# Side-chain swaps in an antibody Fv against peptidyl-tRNA hydrolase

The target was an archaeal peptidyl-tRNA hydrolase.

Target sequence: MAYFDLRAADEYKLVVLVREDLKMTRGKIAAQTGHAVVNCLLSVMKKDSKSFERWTLNNQPIIVLRVNSEKELFEFKAILDAQSINNSVVCDAGRTEVEPGTITCMGIGPAAASVIDKITGELKML

Starting Fv, with the heavy and light chains each numbered sequentially: VH: QVQLVQSGAEVKKPGASVKVSCKAFGYTDLWNFIHWVRQAPGQGLEWVGWIYINVGATNYAQKFQGRVTMTRDTSISTAYMELSRLRSDDTAVYYCARHPLGPWGLDIWGQGTMVTVSS VL: DIQMTQSPSSVSASVGDRVTIACRASESISNYLNWYQQRPGKAPQLLIYAATNLESGVPSRFSGSGSGTDFTLTINSLQPEDFATYYCQQIKNYNYTFGGGTKLEIK

In silico complex, binder last:
Amino acid sequence: MAYFDLRAADEYKLVVLVREDLKMTRGKIAAQTGHAVVNCLLSVMKKDSKSFERWTLNNQPIIVLRVNSEKELFEFKAILDAQSINNSVVCDAGRTEVEPGTITCMGIGPAAASVIDKITGELKML
Amino acid sequence: QVQLVQSGAEVKKPGASVKVSCKAFGYTDLWNFIHWVRQAPGQGLEWVGWIYINVGATNYAQKFQGRVTMTRDTSISTAYMELSRLRSDDTAVYYCARHPLGPWGLDIWGQGTMVTVSS
Amino acid sequence: DIQMTQSPSSVSASVGDRVTIACRASESISNYLNWYQQRPGKAPQLLIYAATNLESGVPSRFSGSGSGTDFTLTINSLQPEDFATYYCQQIKNYNYTFGGGTKLEIK
């Protein structure tokens, strides 16, 4: 087997950016985060099973960060897309306090923490 | 005070390349974009692209795809735009402008760099 | 790409006049619109962000309005220093398109 540095600095994580400006209830945030996680995993299992495996071996870390607007969320998406980092935007189905089709959150990864942190590392936890 | 200072005017022949620099003063954080915007003589503003400074991610207007390269050197707080295969209609003032993550607009602009392309 | 159309392309007005400049997007951009002022020989400066919000230091005689596809910049009581070209910019599509500009000339 080729060299595999098991002490590698990069742990793998999944990050969810949540729009705090929408003032969603705790239950709504939990549901939207779940959708983001599922969508990211369905995509990464097809496209990058190695990242999925590394994330699973790291005990599946999920970090939830806050953003202040749809614009800020899509600015992060533009950066992520330019770097070919798996991500998924979640829309609300319209059965809640937010308008139908509202962008509520975005899942990122799973991917190396060092890569994600250089993009989102200034954001505060939810 | 926060400012962006650009390299000096350039005169180039068709087919050549130009590389314009944009040095930042008065701030050190990397959580921002530098946009490049050009203005041909007597014409309006035209967006060329952006670079996200911390990771070097770029996005270019389709018109410039394949001819423009944006880079940066964070150790000297400098962003660069290189435009290749120059033509006479690339004659313009090229501006760099800062766009912090979150805020809505291009809040600080460089002084502009005149690039003249003539045979 | 989202196209931004400004009208008029130029306008002549006197000091003290009220001037209105229009900007139309080819598709809805919500409030994802900025306005810039560019004085002759100078770099542009941000004037209005998110369609309606004045940038710090901008005089209150400037105002922005609109949402969706139709936007307006208004200058109440035009001053000599307002002689400039004004640009709208859409920021919804992350390839940040400018309008063609409106040149404001003093009669």
């Amino acid at each position: 087997m080729a060299y595999f540095d098991l002490r590698a600095a990069d742990e793998y994580k999944l990050v969810v950016l949540v729009r705090e400006d929408l003032k969603m209830t705790r239950g709504k945030i939990a549901a939207q985060t779940g959708h983001a996680v599922v969508n990211c995993l369905l995509s990464v299992m097809k496209k990058d099973s190695k990242s999925f495996e590394r994330w699973t071996l790291n005990n599946q870390p999920i970090i939830v960060l806050r953003v202040n607007s749809e614009k800020e969320l899509f600015e992060f998406k533009a950066i992520l897309d330019a770097q070919s980092i798996n991500n998924s935007v979640v829309c609300d189905a319209g059965r809640t306090e937010v308008e139908p089709g509202t962008i509520t959150c975005m899942g990122i990864g799973p991917a190396a923490a060092s890569v994600i942190d250089k993009i989102t590392g200034e954001l505060k936890m939810l | 005070q926060v400012q962006l200072v650009q390299s000096g005017a350039e005169v180039k022949k068709p087919g050549a390349s130009v590389k314009v620099s944009c040095k930042a003063f008065g701030y050190t954080d990397l959580w921002n974009f530098i946009h490049w915007v050009r203005q041909a003589p007597g014409q309006g503003l035209e967006w060329v692209g952006w670079i996200y400074i911390n990771v070097g991610a770029t996005n270019y207007a389709q018109k410039f795809q394949g001819r423009v390269t944006m880079t940066r050197d964070t150790s000297i707080s400098t962003a660069y735009m290189e435009l290749s295969r120059l033509r006479s209609d690339d004659t313009a003032v090229y501006y760099c402008a800062r766009h912090p993550l979150g805020p809505w607009g291009l809040d600080i602009w460089g002084q502009g760099t005149m690039v003249t392309v003539s045979s | 790409d989202i196209q931004m159309t400004q009208s008029p392309s130029s306008v002549s007005a006197s000091v003290g006049d009220r001037v209105t400049i229009a900007c139309r997007a080819s598709e809805s951009i919500s409030n994802y619109l900025n306005w810039y002022q560019q004085r002759p020989g100078k770099a542009p400066q941000l004037l209005i962000y998110a369609a309606t919000n004045l940038e710090s230091g901008v005089p209150s005689r400037f105002s922005g309005s609109g949402s969706g596809t139709d936007f307006t910049l208004t200058i109440n009581s035009l001053q000599p220093e307002d002689f400039a070209t004004y640009y709208c910019q859409q920021i919804k599509n992350y390839n940040y398109t400018f309008g063609g500009g409106t040149k404001l000339e003093i009669k």

No binding measurements entered this account, and every structure and outcome in it was predicted.

## Contacts with target Lys71, Lys118 and Ala78

The first mutant carried heavy Trp104Leu, in CDR-H3, where the tryptophan had rested against Lys71 on a target helix. The swap greatly weakened predicted affinity, and the starting sequence remained the working design. The mutant could not be placed reliably on the target, so its contacts were unknown. An aromatic ring offers a broad face to the long side chain of lysine, and the smaller, branched leucine probably could not supply that surface.

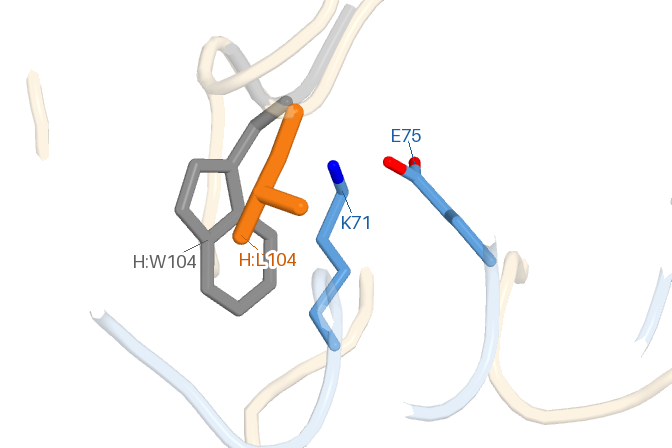
Heavy Trp104Leu is overlaid on the working design's pose near target Lys71 and Glu75, with the old side chain in gray, the new one in orange and target residues in blue. Throughout, dashed lines are the polar contacts of just the one model drawn; the description keeps to bonds found in a majority of the models.

Heavy Asn54Asp altered a CDR-H2 residue that had formed a hydrogen bond to the backbone of target Lys118. The prediction was a severe impairment, and the swap was dropped. No dependable binding geometry emerged. Aspartate has nearly the shape of asparagine, but it carries a negative charge and lacks the amide hydrogen-bond donor. That charge may have been unwelcome near backbone carbonyls and target Glu122.

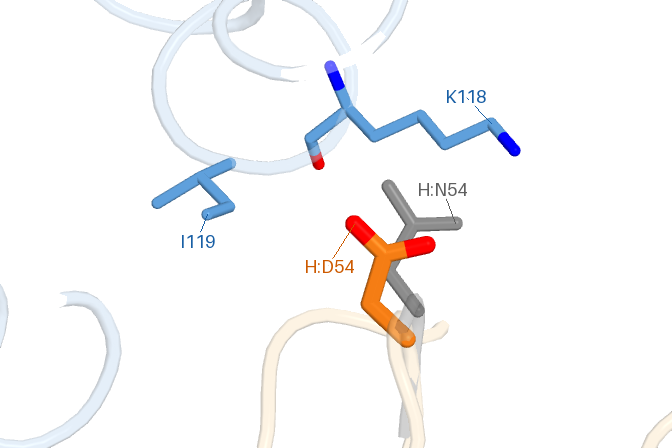
Heavy Asn54Asp is shown with target Lys118 and Ile119.

In CDR-L3, light Tyr94Arg replaced a ring that had lain against target Ala78. The modelled hold on the target became far looser, so the tyrosine stayed. The complex was too uncertain to show where the arginine went. A long, charged side chain plausibly suited the small nonpolar surface of alanine poorly, since burying a charge without a partner is costly.

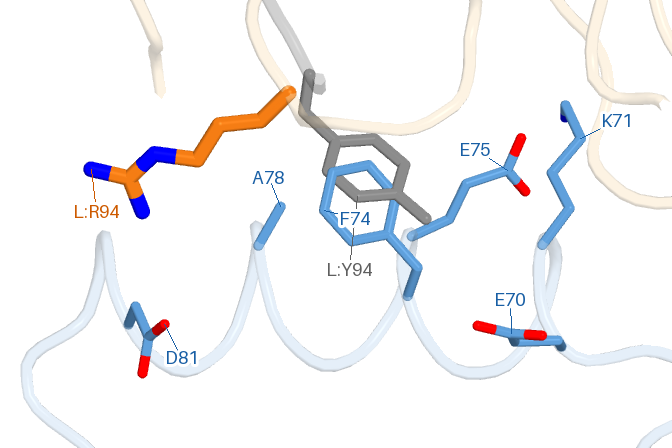
Light Tyr94Arg is shown with target Glu70, Lys71, Phe74, Glu75, Ala78 and Asp81.

## The helical face from target Glu75 to Gln83

The next swap was heavy His99Gln, at a CDR-H3 position that had been hydrogen-bonded to target Glu75. When it was applied, predicted binding went down, and the histidine was retained. The model gave no trustworthy arrangement from which to read new contacts. Glutamine can also donate a hydrogen bond, so the loss suggested that the more rigid ring of histidine presented its donor to the carboxylate more effectively.

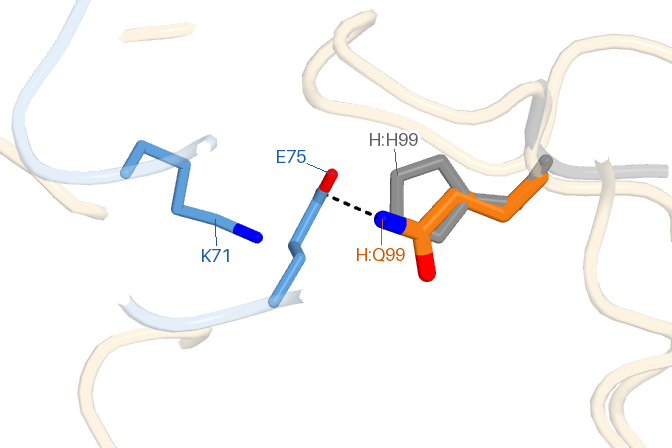
Heavy His99Gln is shown with target Lys71 and Glu75.

Heavy Ala57Ile enlarged a CDR-H2 side chain that had sat against target Gln83. It sharply reduced computed affinity and was set aside. The position of the Fv on the target became uncertain, leaving the cause to inference. Isoleucine branches close to the backbone, and a space that accommodated a methyl group may have had no room for it.

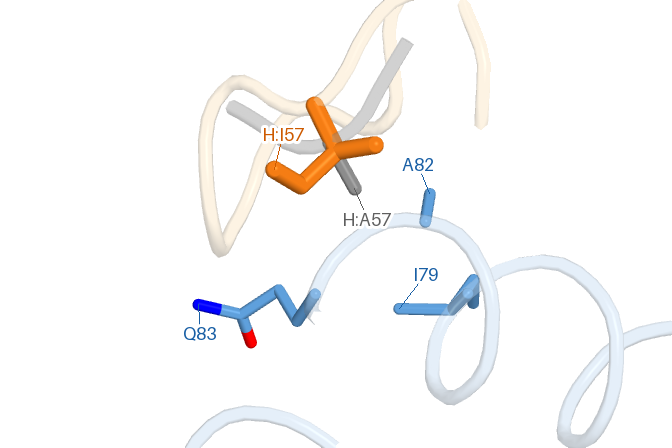
Heavy Ala57Ile is shown with target Ile79, Ala82 and Gln83.

Heavy Trp50Tyr exchanged one aromatic residue for another in CDR-H2, where the indole had covered target Ala78. A large impairment was predicted, and the working design kept its tryptophan. New contacts could not be assigned with confidence. Aromatic character alone seemed insufficient here, perhaps because the single ring of tyrosine covered less of the helix and brought a hydroxyl group to a nonpolar contact.

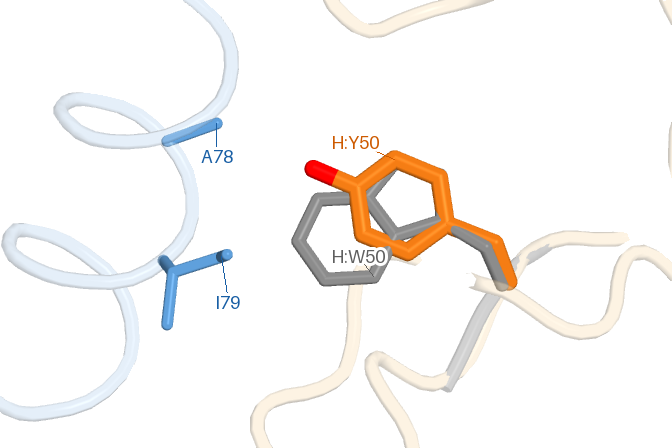
Heavy Trp50Tyr is overlaid on the working design's pose beside target Ala78 and Ile79.

Nearby in the same loop, heavy Tyr52Leu removed a residue that had both pressed against target Ile79 and formed a hydrogen bond to the backbone of target Ile119. The expected effect was a much looser hold, and the swap was discarded. The mutant had no well-defined placement. Leucine preserved hydrophobicity but had neither the reach of the ring nor its hydroxyl, so it probably could not span these two parts of the target.

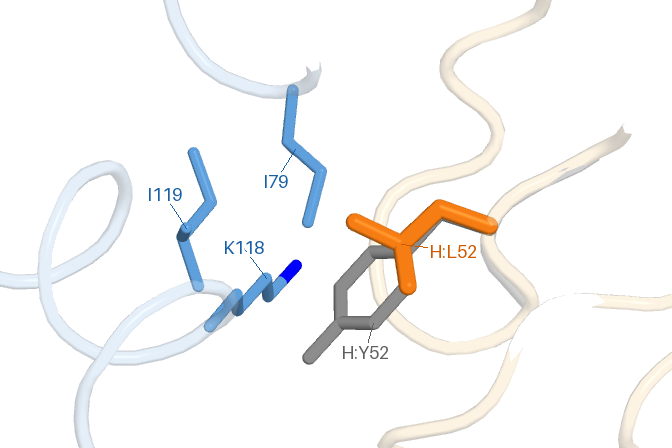
Heavy Tyr52Leu is overlaid on the working design's pose beside target Ile79, Lys118 and Ile119.

In CDR-H1, heavy Phe33Asn put a small amide where a phenyl ring had lain across target Glu75 and Ile79. With this swap, predicted binding fell steeply, and the starting sequence was still the working design. The modelled complex was too doubtful to interpret. Asparagine could in principle bond to glutamate, but the likely loss of nonpolar contact with target Ile79 appeared to matter more.

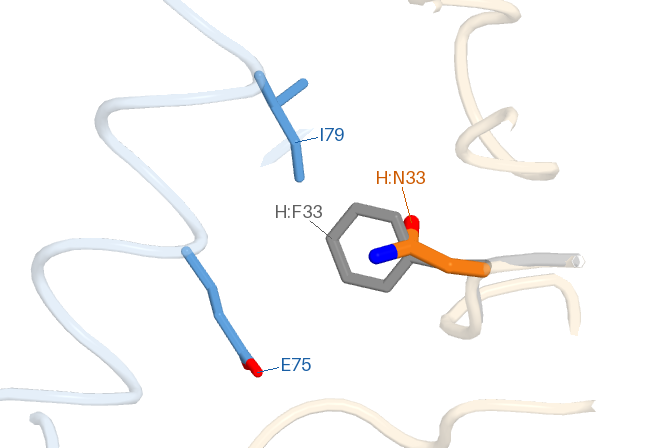
Heavy Phe33Asn is overlaid on the working design's pose beside target Glu75 and Ile79.

## The middle of CDR-H3

Heavy Pro103Lys changed a residue whose backbone had formed a hydrogen bond to target Lys71. The swap greatly improved predicted affinity, and this mutant became the working design. Heavy Lys103 made the same backbone bond and gained no new partner, so the contacts did not explain the improvement. Removing the proline ring may have let the loop settle more comfortably, or the positive charge may have complemented the glutamates on this target helix.

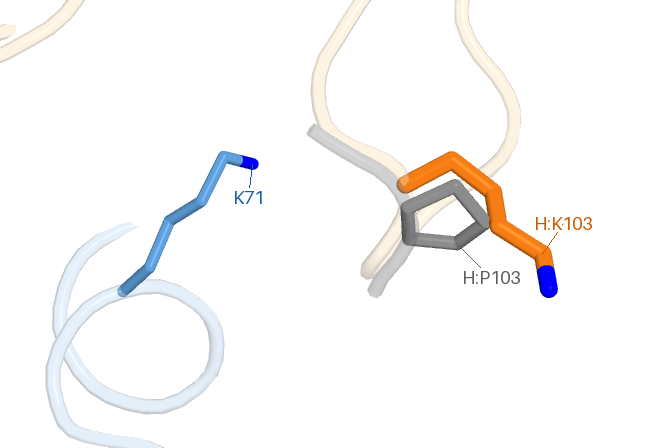
Heavy Pro103Lys is shown with target Lys71.

On that background, heavy Leu101Asp replaced a side chain that had nestled against target Phe76. The computed result was a major impairment, and the leucine was kept. No reliable bound arrangement was found. Aspartate presumably gave up the hydrophobic contact with the ring while also bringing a negative charge close to target Glu75.

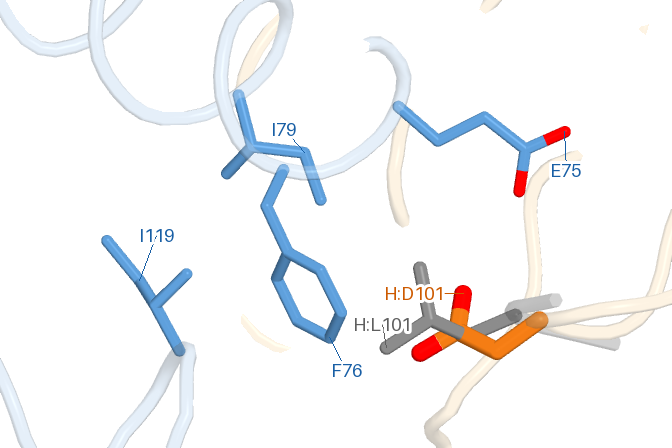
Heavy Leu101Asp is shown with target Glu75, Phe76, Ile79 and Ile119.

## The edge at target Lys118 and Glu122

Heavy Asn54Lys returned to the CDR-H2 asparagine that had bonded to the backbone of target Lys118. The predicted hold became tighter, and the swap joined heavy Pro103Lys in the working design. The new lysine only grazed target Lys118 and did not make the hydrogen bond, so direct contacts offered no explanation. Taken with the aspartate mutant, the result suggested that charge mattered at this position, possibly through longer-range attraction to target Glu122.

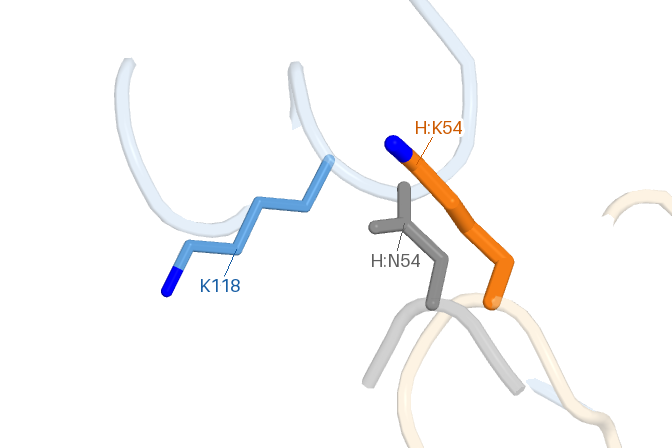
Heavy Asn54Lys is shown with target Lys118.

Heavy Trp31Arg altered a CDR-H1 residue that, in the working design, had leaned on target Glu122. Once it was applied, predicted binding went up, and the swap was carried forward. The arginine still lay against target Glu122 and now formed a salt bridge with it. Heavy Lys54 also gained a salt bridge to that glutamate, along with a hydrogen bond to the backbone of target Lys118. The acidic loop residue was probably better served by basic partners than by an indole, and part of the benefit may have come through the neighbouring lysine.

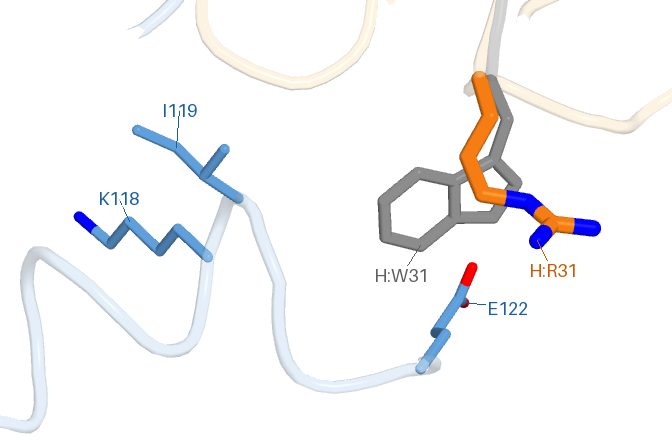
Heavy Trp31Arg is shown with target Lys118, Ile119 and Glu122.

## Side-chain packing along the target helices

Light Tyr94Gln replaced the CDR-L3 tyrosine, which by then contacted both Phe74 and Ala78 of the target. The swap left predicted affinity about as it was, and the working design did not change. Glutamine kept the contact with target Ala78 but not the one with Phe74. The ring therefore seemed dispensable, and the earlier loss with arginine more likely reflected charge or length, although the two swaps were made on different backgrounds.

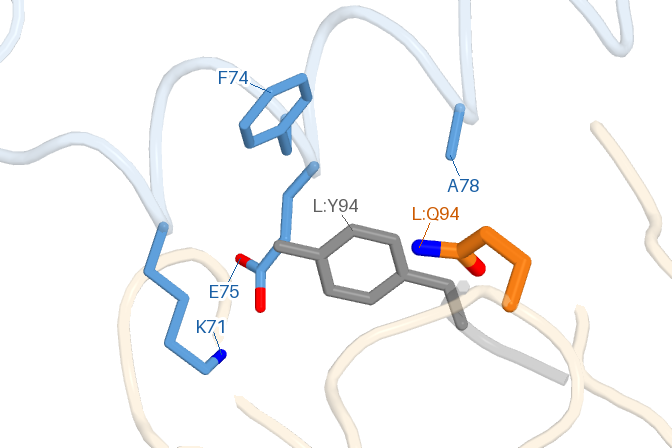
Light Tyr94Gln is shown with target Lys71, Phe74, Glu75 and Ala78.

Heavy Trp104Tyr put a different ring in place of the CDR-H3 indole that lay along target Lys71. The prediction was essentially a wash, and the tryptophan remained. Tyrosine rested against the same lysine, which gained a hydrogen bond to light Tyr96 and lost the one to the backbone of heavy Lys103. These changes may have offset each other. Set beside the leucine mutant, the result implied that this position needed an aromatic face and that either ring could provide it.

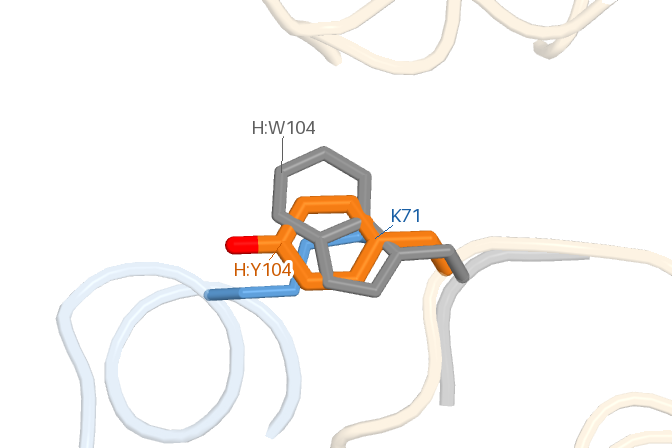
Heavy Trp104Tyr is shown with target Lys71.

Heavy Val55Tyr enlarged a CDR-H2 residue that had fitted against target Lys118 and Ile119. The modelled hold became much looser, and the valine was retained. The tyrosine contacted target Gln83 and Lys118 but no longer Ile119, and heavy Lys54 lost its hydrogen bond to the backbone of target Lys118. The ring was probably too bulky for the space that valine had filled and disturbed the adjacent residue.

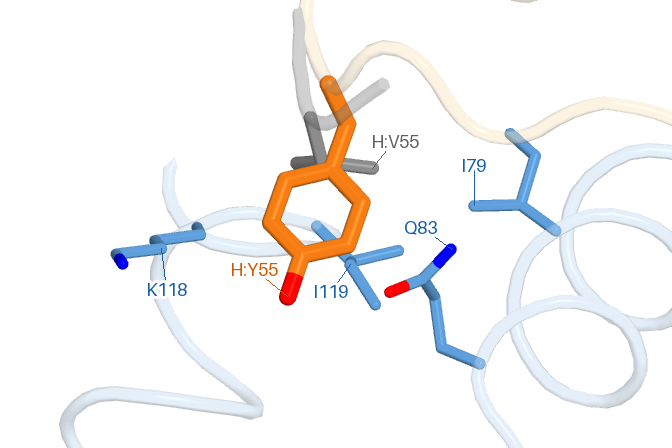
Heavy Val55Tyr is shown with target Ile79, Gln83, Lys118 and Ile119.

## The interface as a whole

The best design of the series was heavy Trp31Arg + Asn54Lys + Pro103Lys, with the light chain unchanged. It was predicted to bind far better than the starting Fv, and its interface was modelled with confidence.

Final sequence: VH: QVQLVQSGAEVKKPGASVKVSCKAFGYTDLRNFIHWVRQAPGQGLEWVGWIYIKVGATNYAQKFQGRVTMTRDTSISTAYMELSRLRSDDTAVYYCARHPLGKWGLDIWGQGTMVTVSS VL: DIQMTQSPSSVSASVGDRVTIACRASESISNYLNWYQQRPGKAPQLLIYAATNLESGVPSRFSGSGSGTDFTLTINSLQPEDFATYYCQQIKNYNYTFGGGTKLEIK

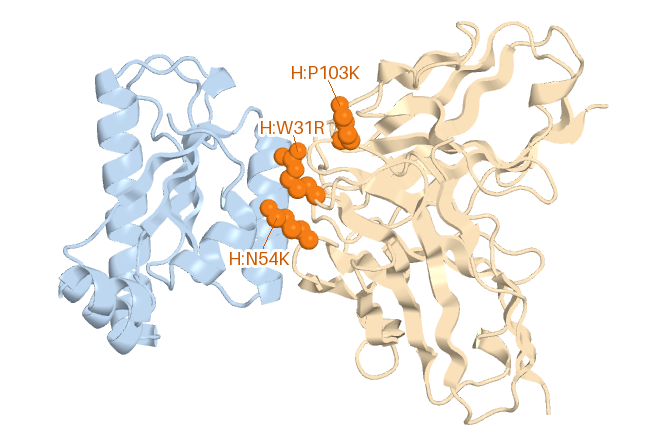
The whole final complex is shown with the target in pale blue, the binder in pale orange and the side chains that differ from the start as orange spheres.

The predictions favored a binder that covered the target's helical face with aromatic and nonpolar side chains. Heavy Phe33 and Tyr52 met target Ile79, heavy Trp50 met target Ala78, and heavy Leu101 met target Glu75 and Phe76. Hydrogen bonds to target Glu75 came from the backbone of heavy Gly102 and from heavy His99, where histidine was preferred to glutamine. Target Lys71 was best matched by tryptophan or tyrosine at heavy position 104, and lysine was strongly preferred to proline at heavy position 103, for reasons the contacts left open. Light Tyr32 also touched target Lys71 and bonded to target Glu70, but it was never varied.

Around target Glu122, the predictions favored positive charge, supplied by heavy Arg31 and Lys54. They favored compact side chains at heavy positions 55 and 57, and accepted either tyrosine or neutral glutamine at light position 94. The changes to avoid, by the same predictions, were aspartate at heavy positions 54 and 101, arginine at light position 94, added bulk at heavy positions 55 and 57, a smaller ring at heavy position 50, and loss of the ring at heavy positions 33, 52 and 104.